# Reading the interface of a minibinder against a HigA antidote protein

The target is a HigA family addiction module antidote protein from Bacteroidota. Its site is mostly helical, mixing aliphatic and aromatic side chains with charged ones.

Target sequence: MGKARRSQTDIALHPGEIIMDELEARAIMKSAFAEQLGMKPGHFSELLHCKRNVSAATAIKLEDLLGIKAEYWLRVQVYYDLFMERNKKMSLA

The starting binder, 66 residues long: MTLKEARKAVREALLAILRYKPGKSGPFPIFEGMTEEERMAYFDKFMPEMYPFLERVAEEEARAAQ

Folding the sequences together gives this model.
Amino acid sequence: MGKARRSQTDIALHPGEIIMDELEARAIMKSAFAEQLGMKPGHFSELLHCKRNVSAATAIKLEDLLGIKAEYWLRVQVYYDLFMERNKKMSLA
Amino acid sequence: MTLKEARKAVREALLAILRYKPGKSGPFPIFEGMTEEERMAYFDKFMPEMYPFLERVAEEEARAAQ
């Protein structure tokens, strides 16, 4: 059983990874940050594990809490989505 | 360099762009004086260039692990 293949999720960068980096750099607890976002812990866990996309509403809250503009959060999401879709189309050839 | 190390380096570079605020402060004065449009252009150039880099690192890592 070969498992050496890299998936596209190993290459593309999701906003959740960036949030994780910021929390670690600022020594902010995940549970405390979920509360500040007004996000249920399960939904925040999905975001951090790249299973949930950043909405415009969440992006604005991230800007308020972390000082990183909402536009950047959404653009990271867009580039992630484009990479994932492009690799799907390559497999259709 | 491993894919894990390369991803970490890219995320750190990305955060340097994202953390920049007009009026400055921080370790990357190269962004000082940039308009919002210039920062967005820099971001839009950075993001699509990082993916080919990461793909190459992943390919090299997979080849070495054959």

All structures and outcomes here come from models, and none has been checked by experiment.

The binder's first helix faces the target from Asp10 to Glu22 and reaches target Tyr72. Its second helix runs along target Tyr72, Arg75, Val76, Tyr79 and Phe83 toward target Ile11. Below, residues belong to the binder unless marked as the target's. Each variant is compared with the parent sequence, the best design so far.

## The two helical faces

Q: Could p.Leu3Ile, p.Phe43Met and p.Glu55Leu weaken the interaction with the target?

A: Unlikely; predicted binding stays similar, and the parent sequence stands. Phe43 lies against target Tyr72, Arg75, Val76 and Tyr79, whereas Met43 reaches only the first. Ile3 merely grazes target Asp10, and Leu55 still meets target Ile11 and Phe83. Leucine may suit those nonpolar partners enough to offset the losses.

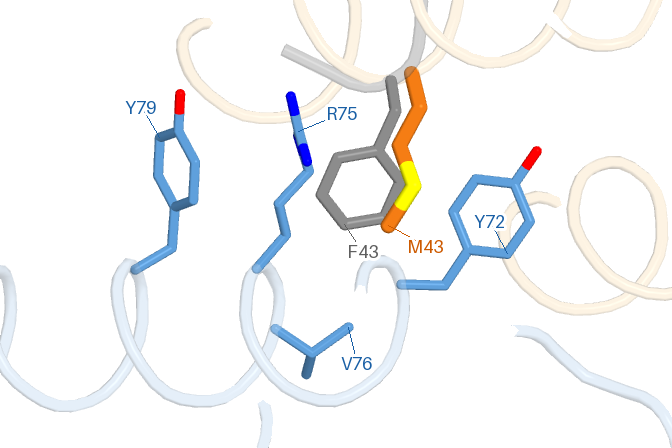
Here p.Phe43Met is shown with the old side chain gray, the new one orange, and target Tyr72, Arg75, Val76 and Tyr79 blue. These views use one predicted model apiece and draw its polar contacts as dashes; the text counts only contacts that most of the models share.

Q: What is your verdict on p.Arg19Met, p.Asp44Ser and p.Glu55Phe: tighter, looser, or the same?

A: Looser, by prediction. Met19 gives up the salt bridge to target Glu22. Ser44 replaces a salt bridge to target Arg75 with a hydrogen bond and loses the bond to target Tyr79. Phe55 keeps target Ile11 but leaves target Phe83. The lost charge pairs plausibly contribute, although Glu36 gains one with target Lys69.

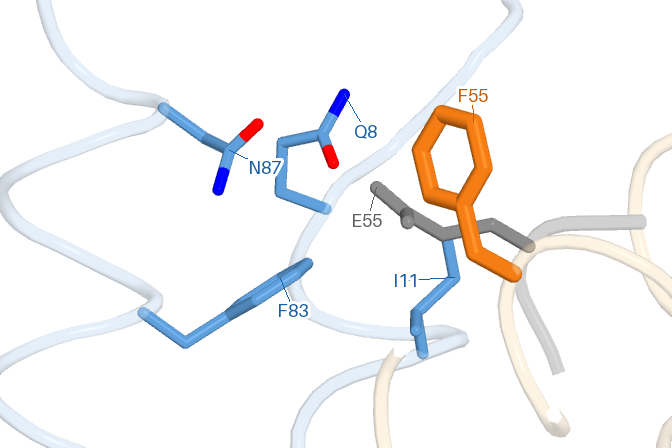
The mutation p.Glu55Phe appears beside target Gln8, Ile11, Phe83 and Asn87.

Q: Give me a call on p.Leu18Val with p.Leu54Trp: keep, cut, or indifferent?

A: Cut; modelled binding worsens. Val18 still touches target Ile68 and Tyr72, and Trp54 adds target Ile11, so their own contacts explain little. Elsewhere, Arg19 comes near target Arg26, where like charges may repel.

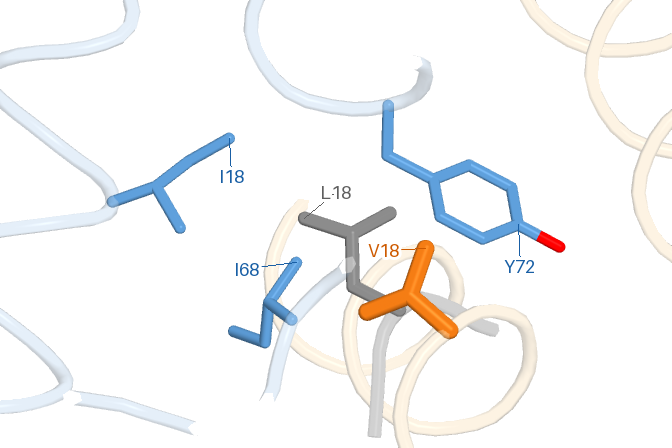
Target Ile18, Ile68 and Tyr72 are drawn around p.Leu18Val.

Q: Could p.Val10Tyr with p.Asp44Thr weaken the interaction?

A: Yes, weaker binding is expected. Val10 rests against target Leu13, while the larger tyrosine finds no lasting partner. Uncharged Thr44 only brushes target Arg75 and Tyr79, giving up the aspartate's salt bridge and hydrogen bond. Either mutation could be responsible.

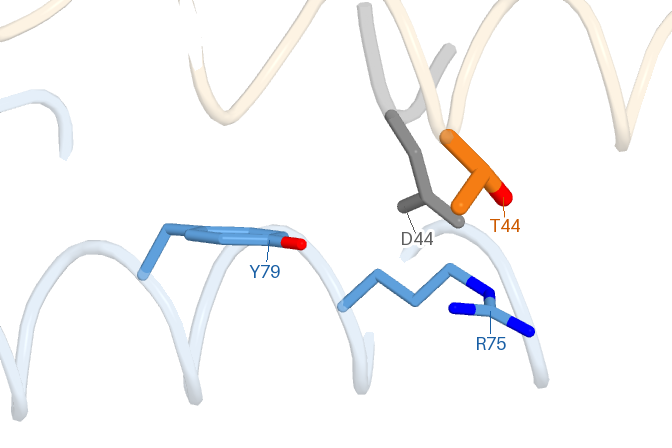
This view shows p.Asp44Thr with target Arg75 and Tyr79.

## The connecting loop and its flanking helices

Q: Your verdict on p.Lys24Glu, p.Ser25Pro and p.Pro48Val: tighter, looser, or the same?

A: Tighter in the model, so all three enter the parent sequence. Loop positions 24 and 25 make no stable target contact before or after, and Val48 meets target Tyr79 as proline does. Removing a helical proline may steady the second helix, and adding one may stiffen the loop. Glu36 pairs with target Lys69, though that also happens in an earlier, weaker-predicted variant.

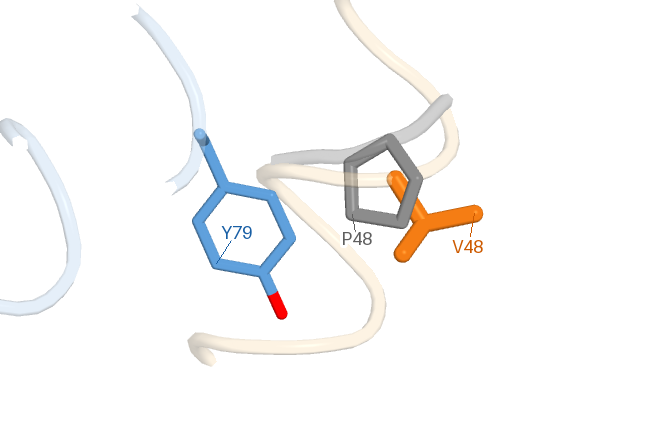
The mutation p.Pro48Val is shown next to target Tyr79.

Q: Your call on p.Val10Thr, p.Lys21Leu and p.Met40Trp: keep, cut, or indifferent?

A: Cut; predicted binding falls. Leucine lacks the amine of loop residue Lys21, and the hydrogen bond to the backbone of target Gly67 disappears. Thr10 loses a faint contact with target Leu13. Trp40 adds target Glu71 to its neighbours, target Tyr72 and Arg75, apparently without compensating.

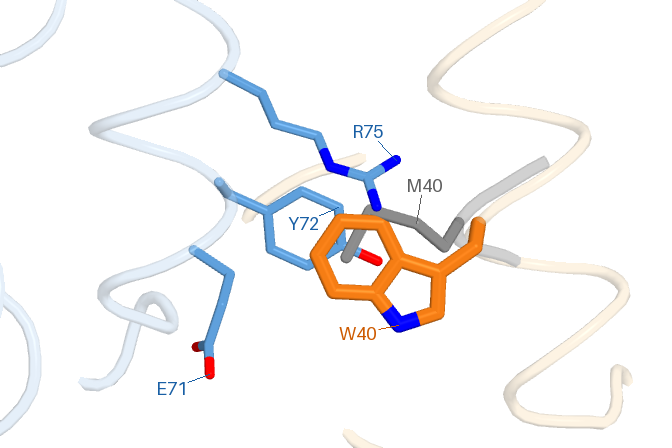
Target Glu71, Tyr72 and Arg75 accompany p.Met40Trp.

## Around target Leu13 and Tyr72

Q: Could p.Leu3Phe with p.Tyr51Glu weaken the interaction?

A: Unlikely; computed binding is similar, and neither is adopted. Tyr51 nestles among target Ile11, Ala12, Tyr79 and Phe83 and hydrogen-bonds to the backbone of target Leu13. Glu51 retains only target Ile11 and Phe83. Phe3 newly reaches target Ile11, perhaps balancing the loss.

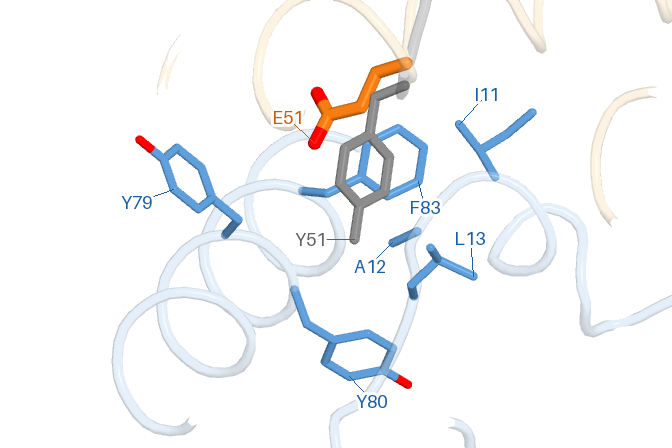
Here p.Tyr51Glu appears among target Ile11, Ala12, Leu13, Tyr79, Tyr80 and Phe83.

Q: Give me a verdict on p.Arg11Ile with p.Glu55Lys: tighter, looser, or the same?

A: About the same by prediction, so the parent sequence stays. Ile11 keeps target Leu13 but forfeits arginine's salt bridges to target Glu17 and Asp21. Lys55 trades contact with target Phe83 for a hydrogen bond to target Asn87. Those bridges may be worth little, or their loss may be offset.

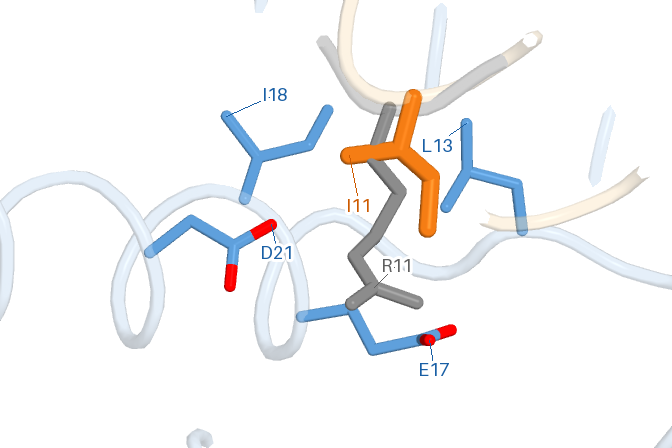
The mutation p.Arg11Ile is drawn with target Leu13, Glu17, Ile18 and Asp21.

Q: What is your call on p.Phe43Leu with p.Met50Trp: keep, cut, or indifferent?

A: Cut; predicted binding worsens sharply. Leu43 holds target Tyr72 and Arg75 but no longer reaches target Val76. Trp50 loses methionine's contact with target Leu13. Since Met43 is tolerated earlier with even less contact, a poor fit of the rigid tryptophan may matter here.

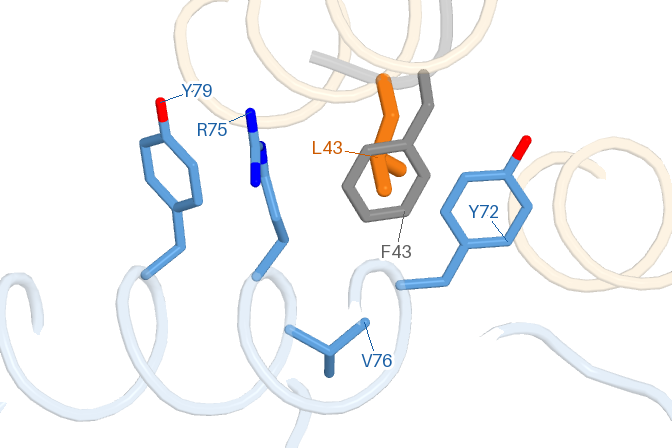
Target Tyr72, Arg75, Val76 and Tyr79 surround p.Phe43Leu.

Q: Could p.Val10Leu with p.Met40Leu weaken the interaction?

A: Unlikely; it is expected to stay similar, and neither carries forward. Leu40, nonpolar like methionine, lies against the same target Tyr72 and Arg75. Position 10 gives up only a marginal touch on target Leu13.

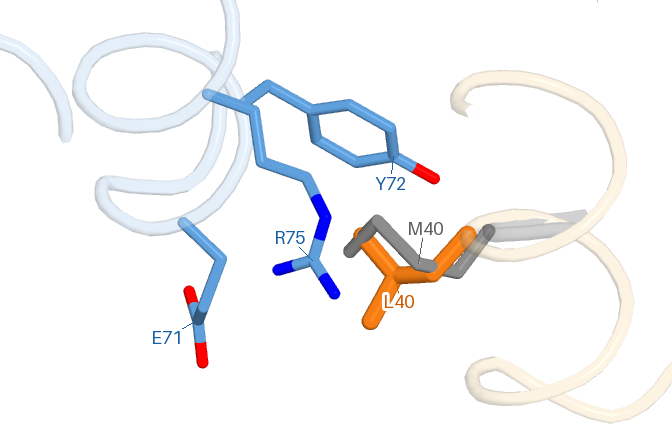
This view places p.Met40Leu beside target Glu71, Tyr72 and Arg75.

Q: Your verdict on p.Phe43Tyr with p.Tyr51Gly: tighter, looser, or the same?

A: Much looser, the model predicts. Gly51 scarcely reaches target Ile11, abandoning the tyrosine's broad contacts and hydrogen bond, and glycine tends to destabilize helices. Tyr43 gains hydrogen bonds to the backbone of target Tyr72 and Val76, but burying its hydroxyl may cost more than they return.

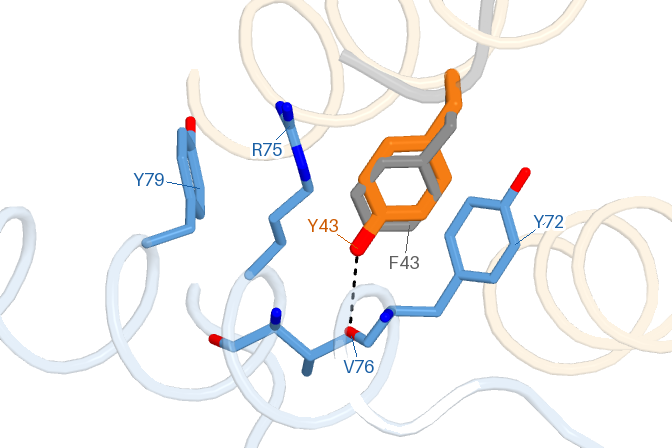
Here p.Phe43Tyr is shown with target Tyr72, Arg75, Val76 and Tyr79.

## The loop away from the contact surface

Q: Give me a call on p.Pro27Gly with p.Phe31Leu: keep, cut, or indifferent?

A: Keep; predicted binding improves, and both join the parent sequence. Neither position holds the target before or after. Elsewhere, Glu61 gains a salt bridge to target Arg6 while Arg11 loses its bridge to target Glu17. The contacts offer no clear explanation; the loop may influence how the helices settle.

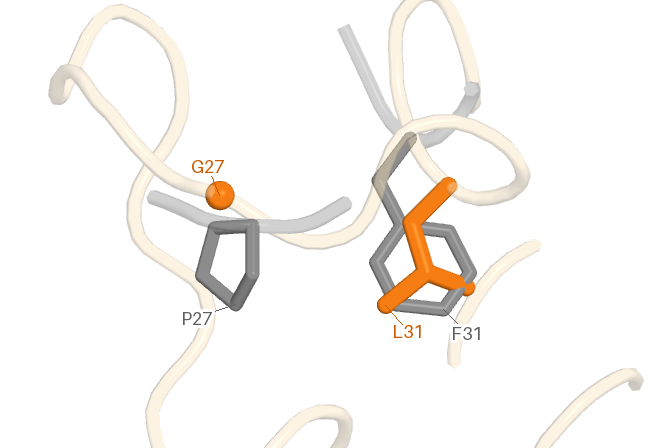
The mutations p.Pro27Gly and p.Phe31Leu appear with no target residue near enough to draw.

## The helices, from target Arg6 to target Arg75

Q: Could p.Leu3Phe, p.Phe43Ile and p.Asp44Asn weaken the interaction?

A: Yes, they are predicted to. Asn44 keeps the hydrogen bond to target Tyr79 but lacks the charge to pair with target Arg75. Ile43 retains only target Tyr72. Phe3 again adds target Ile11, seemingly too little to compensate.

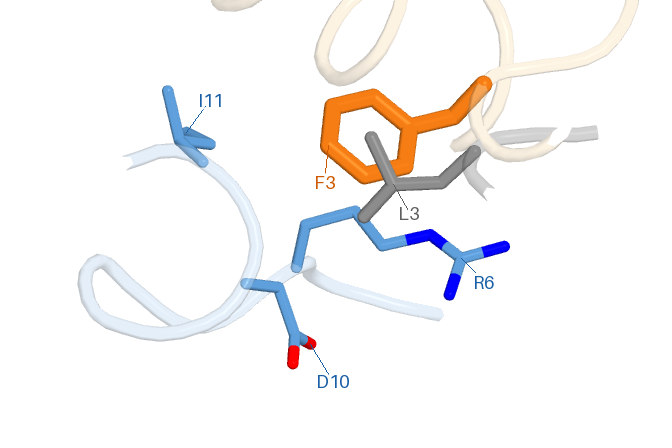
Target Arg6, Asp10 and Ile11 are drawn near p.Leu3Phe.

Q: What is your verdict on p.Met40Gly, p.Asp44Leu and p.Ala58Arg: tighter, looser, or the same?

A: Looser, as modelled. Gly40 leaves target Arg75 and only skims target Tyr72. Leu44 touches target Arg75 but makes neither of the aspartate's polar links. These losses probably outweigh a new hydrogen bond from Arg58 to the backbone of target Ser7.

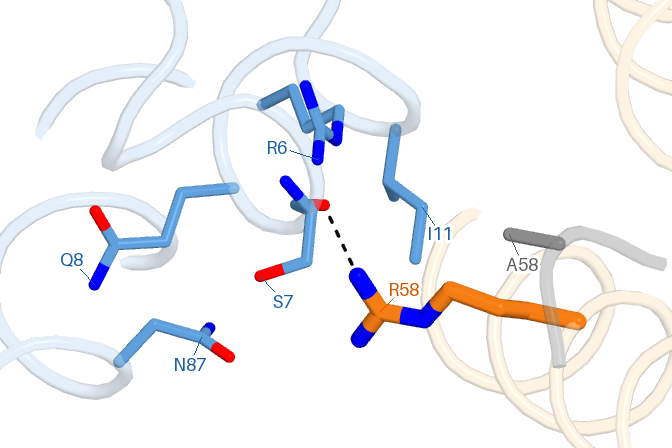
Here p.Ala58Arg appears with target Arg6, Ser7, Gln8, Ile11 and Asn87.

Q: Your call on p.Phe43Tyr with p.Leu54Val: keep, cut, or indifferent?

A: Cut; computed binding is far worse. Tyr43 makes the same backbone hydrogen bonds as before, and Val54 keeps target Ile11, while Lys21 and Met50 lose target Gly67 and Leu13, respectively. Another steep drop casts suspicion on the hydroxyl, though valine also suits helices less well than leucine.

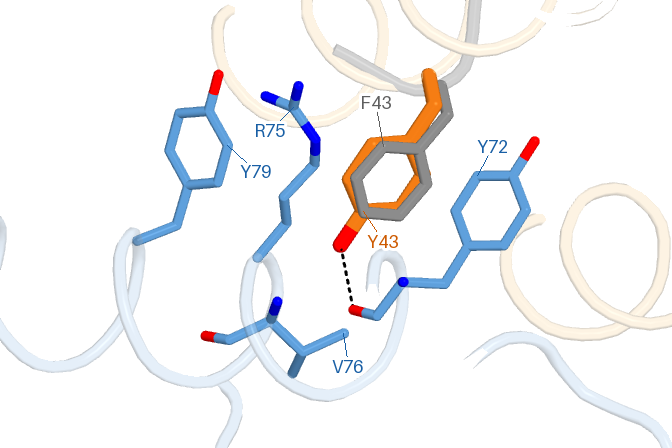
This variant's p.Phe43Tyr is drawn among target Tyr72, Arg75, Val76 and Tyr79.

Q: Could p.Leu18Ile with p.Phe28Pro weaken the interaction?

A: Unlikely; the pair is predicted to strengthen it and enters the parent sequence. Binder Ile18 meets target Ile68 and Tyr72 just as leucine does, and loop position 28 remains without a stable partner. Arg11 regains target Glu17, but does so in rejected variants too. A snugger fit or stiffer loop is possible, though the contacts cannot decide.

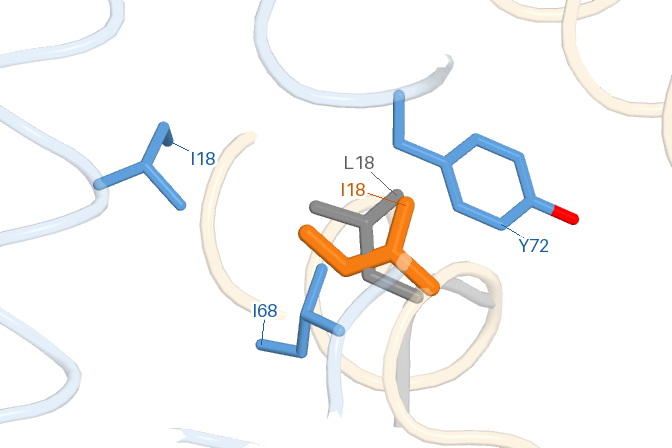
The mutation p.Leu18Ile is shown beside target Ile18, Ile68 and Tyr72.

Q: Give me a verdict on p.Leu3Arg, p.Leu54Glu and p.Glu59Asp: tighter, looser, or the same?

A: Far looser, by prediction. Arg3 loses leucine's contacts with target Arg6 and Asp10, perhaps repelled by the former. Glu54 puts a charge against nonpolar target Ile11, and position 59 stays unengaged. Arg7 also loses hydrogen bonds to the backbone of target Ile11 and Ala12.

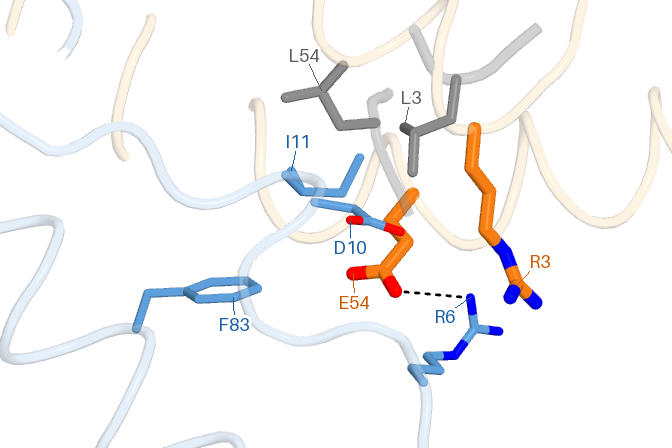
Both p.Leu3Arg and p.Leu54Glu appear with target Arg6, Asp10, Ile11 and Phe83.

## The whole interface

The best design combines p.Leu18Ile, p.Lys24Glu, p.Ser25Pro, p.Pro27Gly, p.Phe28Pro, p.Phe31Leu and p.Pro48Val. It is predicted to bind far better than the start, with a confidently modelled interface.

Final sequence: MTLKEARKAVREALLAIIRYKPGEPGGPPILEGMTEEERMAYFDKFMVEMYPFLERVAEEEARAAQ

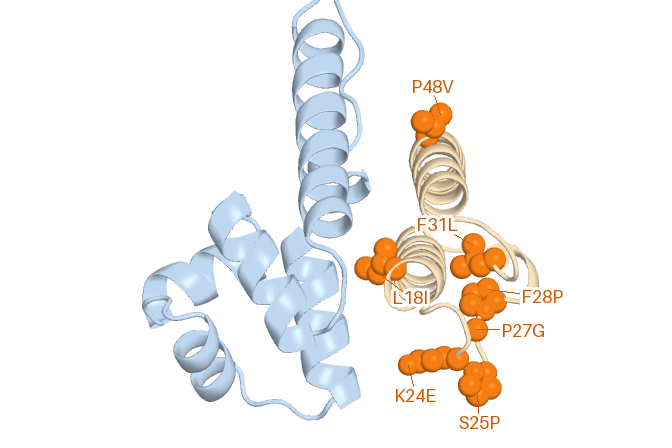
The final complex shows the target pale blue, the binder pale orange, and side chains differing from the start as orange spheres.

The predictions favor nonpolar side chains at binder positions 18, 40, 43 and 47, along target Ile68, Tyr72, Val76 and Tyr79. They likewise favor Leu3, Met50, Tyr51 and Leu54 along the target's stretch from Arg6 to Leu13, whose backbone Arg7 holds. An acidic residue suits position 44, opposite target Arg75: every variant replacing Asp44 fares worse. Arg11 and Glu55 appear more negotiable.

Each predicted gain includes loop mutations and largely preserves these contacts. The predictions argue against tyrosine at 43, tryptophan at 50, glycine at 40 or 51, and charges at 3 and 54, although each is seen only alongside other mutations.